The target was a nucleotidyl transferase of the AbiEii/AbiGii toxin family.

Target sequence: MSHWESLFDEAVSIIAQANKSFPIVDSWTFGGGTALMLQINHRESFDIDIFIDDPQVLPYLNPTTQGYTLKMNPDDYQSDGTHALKIIFKEIGEIDYICAPGLTDEPTSRVSVRGVEVDLETPAEIIAKKVHYRGSTLQPRDMFDIACVARAYGDDYIIEALLPFKEKAAAALNVAENMDEGFARKIMGKLLFRDGYGDIAKSAQATTVSLLRSVCEHEPSVSVSPSSPSPR

Starting nanobody, numbered sequentially along the chain: QLQLVESGGGLVQAGGSLRLSCTASGSALVMGWFRQGPGKEREFVAYIKVLTGPTYYADSVKGRFTISRDNAKNTLYLQMNSLKSEDTAVYYCAALPPFGLSDVVWGKGTRVTVSS

A model of the two together, with the target as the first chain:
């Protein structure tokens, strides 16, 4: 049974408490596997991933140092002090507050989730973050998610999102190419598939390798006056 | 201990301008201004993130008020232009200390009265 709803409500409540005096958490996005599940319904997802762009506000999200009221009792807290705060609810899931800027040109859509207006990360943004921030720590679940987005949105959608991040794509490619196929299939087989996406598990690793190779080998078009917007 | 000292309040005619100052004795993550009008709850006016510089304003003051900071003097300013009678309030400087310290520090306030 998914408890993402209770974790989402708690994550938003923590932000509201942090903003009681000053609105110091003035922008945040809802990303990760649960944000992807809400858009393509490919598998069950339990964790809540919240992205902020100002690391200075991260300490103000920690309920233990701030004395915030919670409806659920966390079992553990993990923080590196600068990039992430993880709040662990044993047998339910995790709330992750992560310092990371948007990576793609239009990283979010404004939607209502459980009565709260949120900036929900697009599938391209979610995949870009998985590749960019995980790189050499890419997991079988990430390959499944990449392959599912490729089915839903096409290969070019993913390739375009990852072109700015060739170095991280190469690190992820190295992991995907060298991961034992039996191991990857075993871990993906533990996922709770939805909407007929379960058949993708057989080909997810190969699809991921193909997509990441296309990113790494992509040659940019030549033009008379190239003028790119701000890169990532 | 962080302390805040406001100055610059006074009586001003509608349409006029006034500049508030707030000197801080120490470091802050954010500094800002709140106000409390007669019979009203204290409300947010503006803040600045001290190190990075972004500013935010309440809708009621956008385009009329400007928050700024002199880092060398550790002093926060609020330039209030095109003042209206509804801007009459006690204005409080406030700061949030850095590094996750959650106790907001408040100044004693400075009164601004906008006469018609």
């Amino acid at each position: 049974m998914s408890h993402w709803e209770s974790l989402f409500d708690e994550a938003v409540s923590i932000i509201a408490q942090a903003n009681k005096s000053f609105p110091i958490v003035d922008s945040w996005t809802f990303g990760g596997g649960t944000a992807l599940m809400l858009q393509i319904n490919h598998r069950e997802s339990f964790d809540i991933d919240i992205f902020i762009d100002d690391p200075q506000v991260l300490p103000y999200l920690n309920p233990t140092t701030q004395g915030y009221t919670l409806k659920m009792n966390p079992d553990d807290y993990q923080s590196d002090g600068t990039h992430a705060l993880k709040i662990i609810f044993k047998e339910i899931g995790e709330i992750d507050y992560i310092c990371a800027p948007g990576l793609t040109d239009e990283p979010t859509s404004r939607v209502s989730v459980r009565g709260v207006e949120v900036d929900l990360e697009t599938p391209a943004e979610i995949i870009a973050k998985k590749v960019h921030y995980r790189g050499s720590t890419l997991q079988p679940r990430d390959m499944f998610d990449i392959a599912c987005v490729a089915r839903a949105y096409g290969d070019d959608y993913i390739i375009e999102a990852l072109l700015p991040f060739k170095e991280k794509a190469a690190a992820a490619l190295n992991v995907a190419e060298n991961m034992d196929e039996g191991f990857a299939r075993k871990i993906m087989g533990k996922l709770l598939f939805r909407d007929g996406y379960g058949d993708i598990a057989k080909s997810a690793q190969a699809t991921t390798v193909s997509l990441l190779r296309s990113v790494c080998e992509h040659e940019p078009s030549v033009s008379v006056s190239p003028s790119s917007p701000s890169p990532r | 201990q962080l302390q805040l000292v406001e100055s610059g309040g006074g009586l001003v005619q509608a349409g006029g301008s006034l500049r508030l100052s707030c000197t801080a004795s120490g470091s802050a993550l954010v500094m800002g201004w709140f106000r409390q009008g007669p019979g009203k709850e204290r409300e947010f006016v503006a803040y600045i993130k001290v190190l990075t510089g972004p500013t935010y304003y309440a809708d009621s003051v956008k385009g009329r008020f400007t928050i700024s900071r002199d880092n060398a003097k550790n002093t926060l300013y609020l330039q209030m232009n095109s003042l209206k009678s509804e801007d009459t309030a006690v204005y409080y400087c406030a700061a949030l200390p850095p590094f996750g310290l959650s106790d907001v520090v408040w100044g004693k306030g400075t009164r601004v009265t906008v006469s018609s």

All structures were predicted, and every effect came from comparing computed interfaces rather than from measurement.

Round 1 placed G32H/S102R on the binder, and predicted affinity fell far below that of the starting design. G32 had only grazed target F22, while S102 had hydrogen-bonded to target Q66. The variant could not be placed reliably on the target. Both new side chains were much larger and may have crowded the interface, but their effects could not be separated.

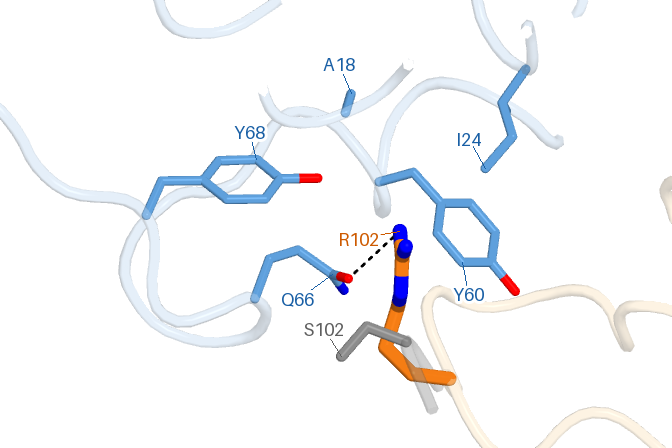
Binder change S102R near target A18, I24, Y60, Q66 and Y68, with the old side chain gray, the new one orange and target residues blue. Each close-up shows one of several predicted models, with close polar atoms joined by dashes; a bond that most other predictions lack is treated as absent in the text.

Round 2 assessed Y56M/A94M, which was predicted to bind far less strongly than the starting design. Binder Y56 had made no consistent contact, whereas A94 had rested against target F22. No dependable binding mode emerged. Methionine may have been too long for the space beside that ring, although A94M was not tested alone.

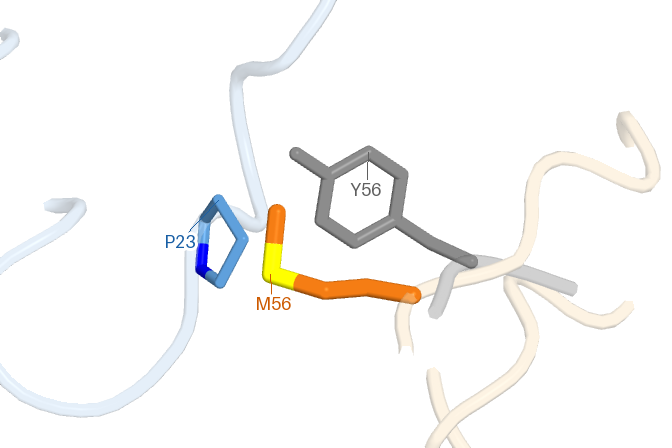
Binder change Y56M, shown with target P23.

In round 3, the V104K change badly hurt predicted binding. The valine had packed against target F22, and with lysine the modelled complex became uncertain. Replacing a compact hydrophobic group with a long, charged one probably suited the nonpolar ring poorly.

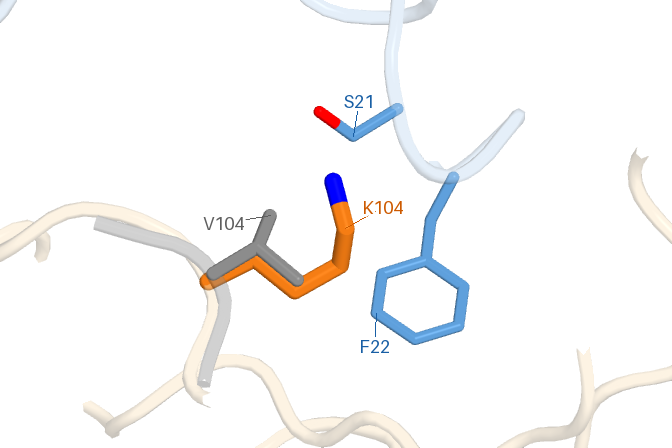
Binder change V104K beside target S21 and F22.

Round 4 introduced Y56F/F99I, and computed affinity decreased relative to the starting design. Binder Y56 had lacked a stable partner, and F99 had hydrogen-bonded through its backbone to target Y60. The variant had no reliable placement. A β-branched isoleucine might have shifted that backbone, but the hydroxyl lost at position 56 could also have mattered.

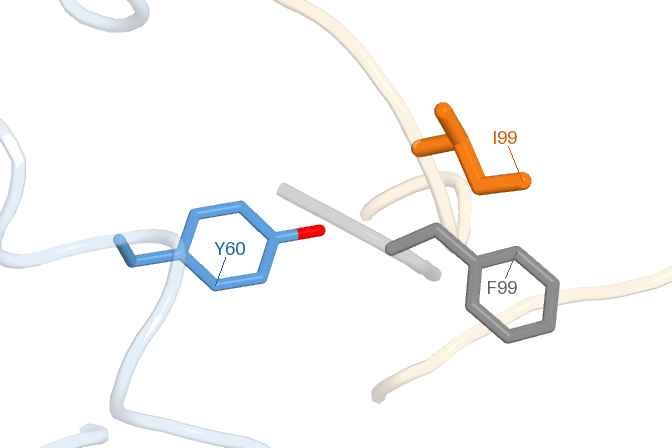
Binder change F99I, shown with target Y60.

The L96I variant of round 5 was predicted to bind about as strongly as the starting design, which was retained. Leucine had packed against target F22, I24 and Y60. Isoleucine kept F22 and Y60 but lost I24, and binder V104 lost its contact with target F22. A hydrophobic side chain of the same size apparently sufficed despite the reduced packing.

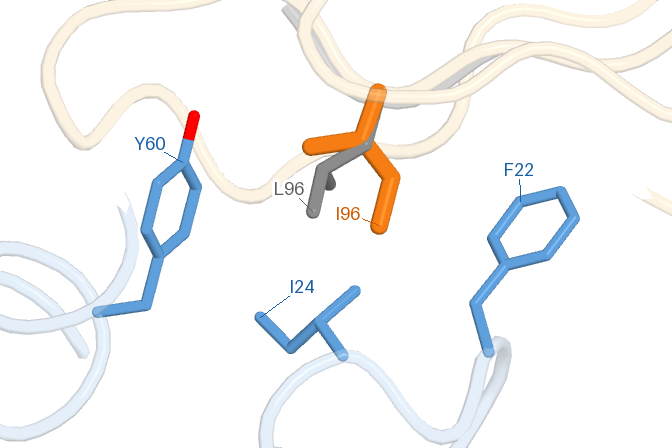
Binder change L96I among target F22, I24 and Y60.

In round 6, P98L hurt modelled binding. Proline had only brushed target Y60, and leucine made no lasting contact. The larger losses lay nearby: the backbones of binder F99 and G100 stopped hydrogen-bonding to target Y60, and binder S102 lost its bond to target Q66. The rigid proline had probably held this loop in shape for those bonds.

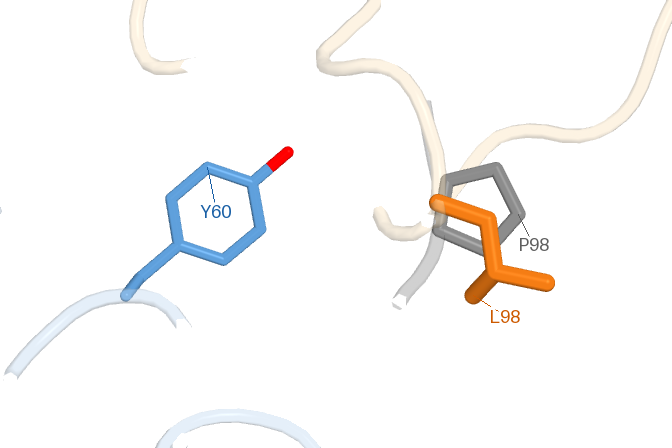
Binder change P98L near target Y60.

Round 7 put K49Y/A94M on the binder, and predicted affinity dropped steeply from the starting level. K49 had formed salt bridges with target D26 and D54 and a hydrogen bond to the backbone of target I24, while A94 had lain against target F22. No convincing complex resulted. Losing the positive charge, crowding the ring, or both could have been responsible.

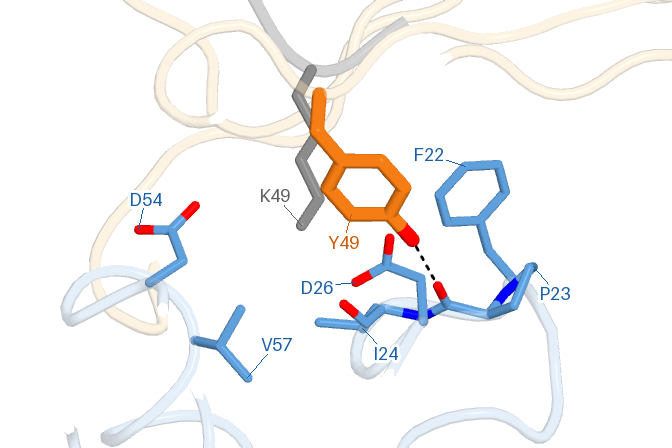
Binder change K49Y with target F22, P23, I24, D26, D54 and V57.

Round 8 examined V104F, which was expected to bind much more weakly than the starting design. Valine's contact with target F22 gave way to a complex with no trustworthy geometry. Taken with V104K, this suggested that the position needed a compact side chain and that hydrophobicity alone was insufficient.

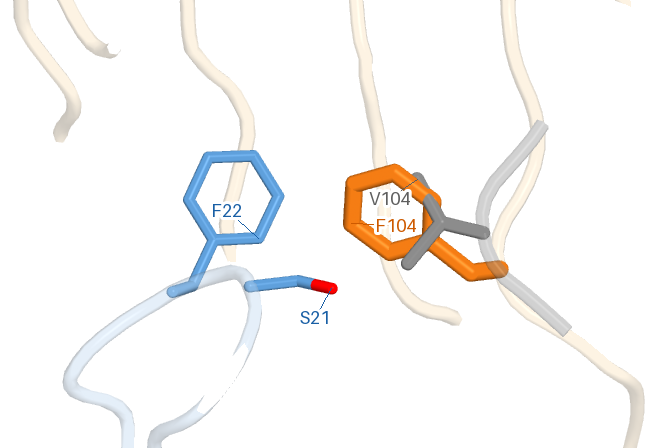
Binder change V104F beside target S21 and F22.

In round 9, the L101N change helped predicted binding and was carried forward. Leucine and asparagine both merely skimmed target Y60. Elsewhere, binder K49 gained packing against target I24, and binder A94 lost its contact with target F22. These shifts did not clearly explain the gain, though a polar residue may have suited a position so little engaged with the target.

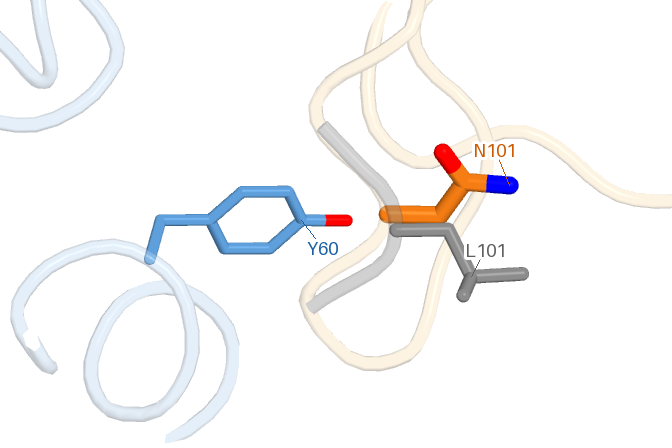
Binder change L101N near target Y60.

Round 10 added A95V, and computed affinity increased over the best design so far, so this change was also kept. Neither residue made more than glancing contact with target F22. However, binder F34, F44 and Y47 gained packing against target S21, P23 and I24, respectively, while binder K49 lost its contacts with target I24 and its salt bridge to D26. The larger valine may have acted indirectly, settling the nanobody's aromatic residues against this target loop.

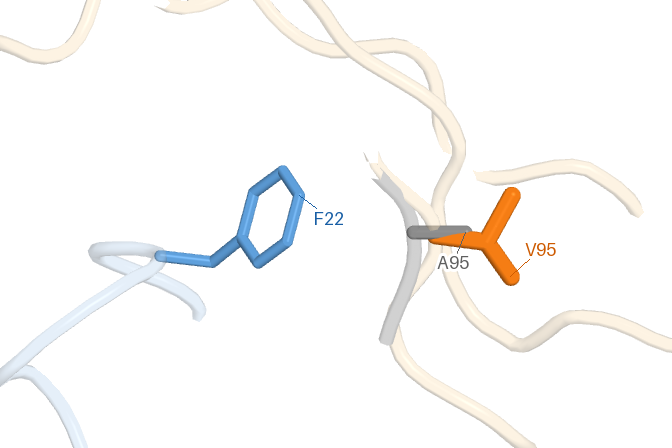
Binder change A95V, shown with target F22.

Round 11 assessed K49R, which was predicted to bind far less strongly than the best design so far. Lysine had retained a salt bridge to target D54. Arginine kept it and also reached target D26 and the backbone of I24. The contacts therefore did not account for the decline, and added polar bonds were no guarantee of a better prediction.

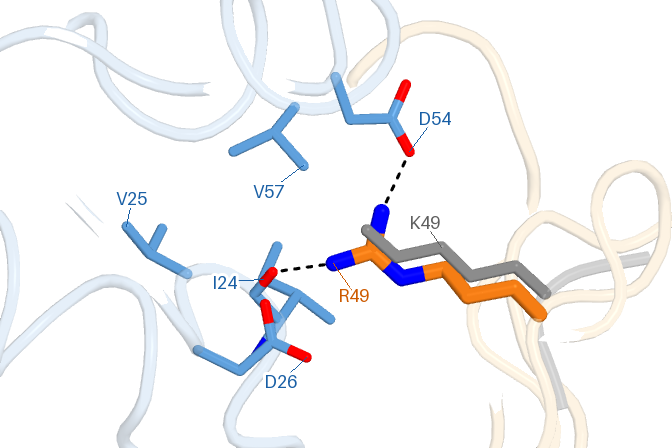
Binder change K49R with target I24, V25, D26, D54 and V57.

In round 12, S102A severely hurt modelled binding. Serine had hydrogen-bonded to target Q66, whereas alanine, lacking the hydroxyl, only grazed target Y60. Binder K49 regained its bonds to target D26 and the I24 backbone, without making up the difference. The serine hydroxyl appeared to be an important anchor for its loop.

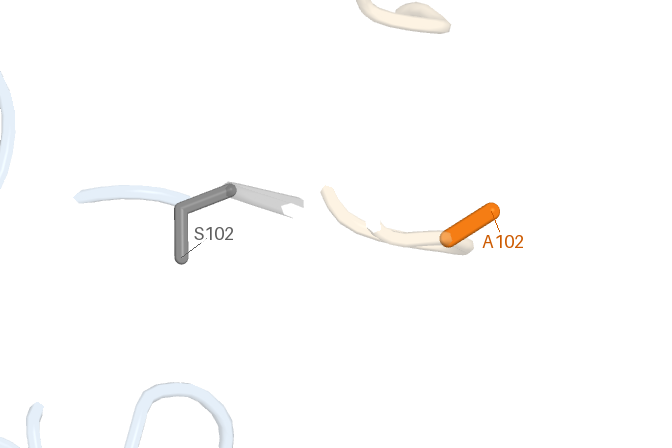
Binder change S102A, with the earlier binder superimposed on the new pose.

Round 13 placed L29F/Y56L on the binder, and predicted affinity rose above that of the best design so far. Both changes were carried forward. L29 had packed against target I24, Q56 and Y60, and phenylalanine kept these while also reaching V57. Binder L56 lay against target P23 and D26, as the tyrosine had come to do, and binder V30 lost contact with target I24. The ring at position 29 plausibly filled its site more fully, but the gain belonged to the pair.

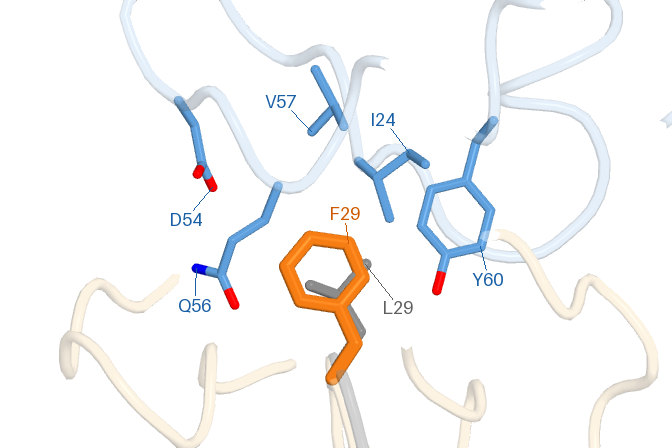
Binder change L29F among target I24, D54, Q56, V57 and Y60.

The F29I/G100L variant of round 14 was computed to bind much more weakly than the best design so far. Isoleucine kept target Y60 but lost I24, Q56 and V57. Binder position 100 exchanged backbone hydrogen bonds to target Y60 and Q66 for packing against target P59 and T65. Binder F99 and S102 lost their hydrogen bonds too, and L56 left target D26, although K49 recovered its bonds to target I24 and D26. Poorer filling at position 29 and distortion of the glycine-containing loop may both have contributed.

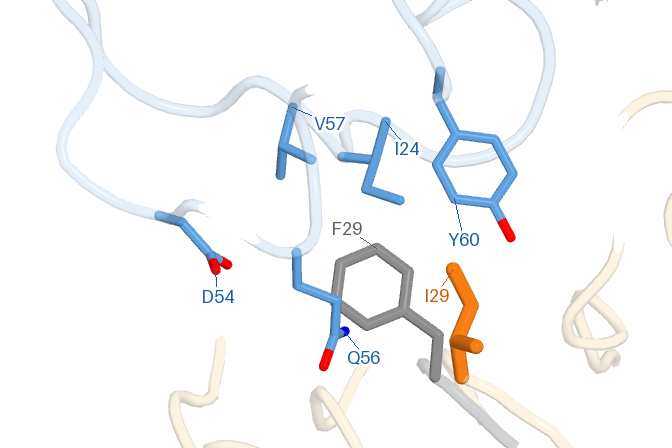
Binder change F29I among target I24, D54, Q56, V57 and Y60.

In round 15, the V30L/P98V changes greatly hurt predicted binding. Position 30 still packed against target F22, and position 98 still only brushed target Y60. Binder F99 gained packing against target Q56 and P59, but binder F29 lost target I24 and V57, and binder Y47 also lost I24. Extra bulk or a looser loop could have displaced these aromatic residues, and neither change was tested alone.

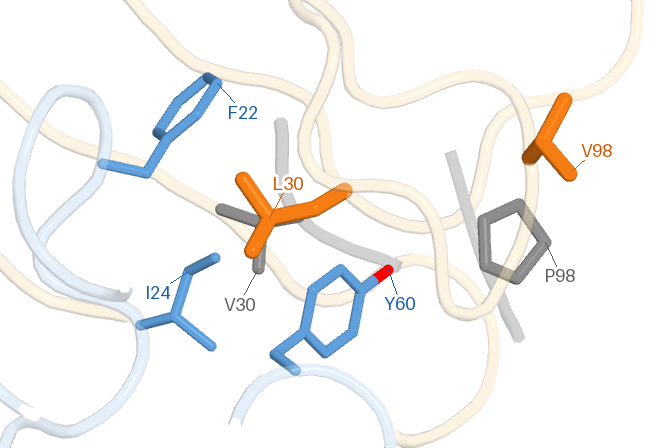
Binder changes V30L/P98V with target F22, I24 and Y60.

Round 16 introduced F29T, and predicted affinity decreased relative to the best design so far. Threonine kept the packing against target Q56 and Y60 and added a hydrogen bond to Y60, but no longer reached I24 or V57. Binder F99 also lost its backbone bond to target Y60. The new polar contact seemed a poor substitute for the ring's broad nonpolar surface.

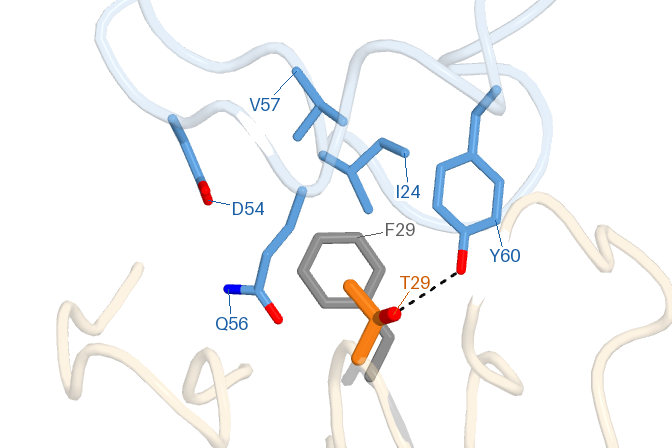
Binder change F29T among target I24, D54, Q56, V57 and Y60.

The best design overall carried L29F/Y56L/A95V/L101N. It had a confidently modelled interface and was predicted to bind far more strongly than the starting nanobody.

Final sequence: QLQLVESGGGLVQAGGSLRLSCTASGSAFVMGWFRQGPGKEREFVAYIKVLTGPTLYADSVKGRFTISRDNAKNTLYLQMNSLKSEDTAVYYCAVLPPFGNSDVVWGKGTRVTVSS

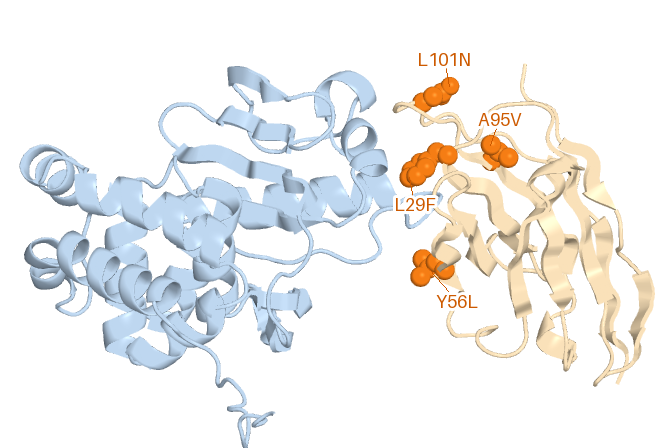
The whole final complex, with the target pale blue, the binder pale orange and the side chains changed by L29F/Y56L/A95V/L101N as orange spheres.

The predictions favored closely fitted hydrophobic cover over the target loop at F22, P23 and I24 and the helical surface at Q56, V57 and Y60. Binder V30, F34, Y47, A94, L96 and V104 surrounded target F22. Among them, position 96 accepted leucine or isoleucine, while position 104 did best with compact valine. Phenylalanine at binder position 29 spanned the loop and helix, and was favored together with leucine at 56. Binder V95 and N101 were preferred despite making little direct contact.

For polar contacts, the predictions favored lysine at binder position 49 facing target D54, and serine at 102 facing target Q66. They also favored keeping binder P98 and G100, probably to preserve the backbone hydrogen bonds from positions 97, 99 and 100 to target Y60. They argued against arginine at binder position 49, small side chains at 29, and bulk or charge at 104. Enlarging binder positions 30, 32 or 94 beside target F22 also looked unfavorable, though that evidence came only from paired changes.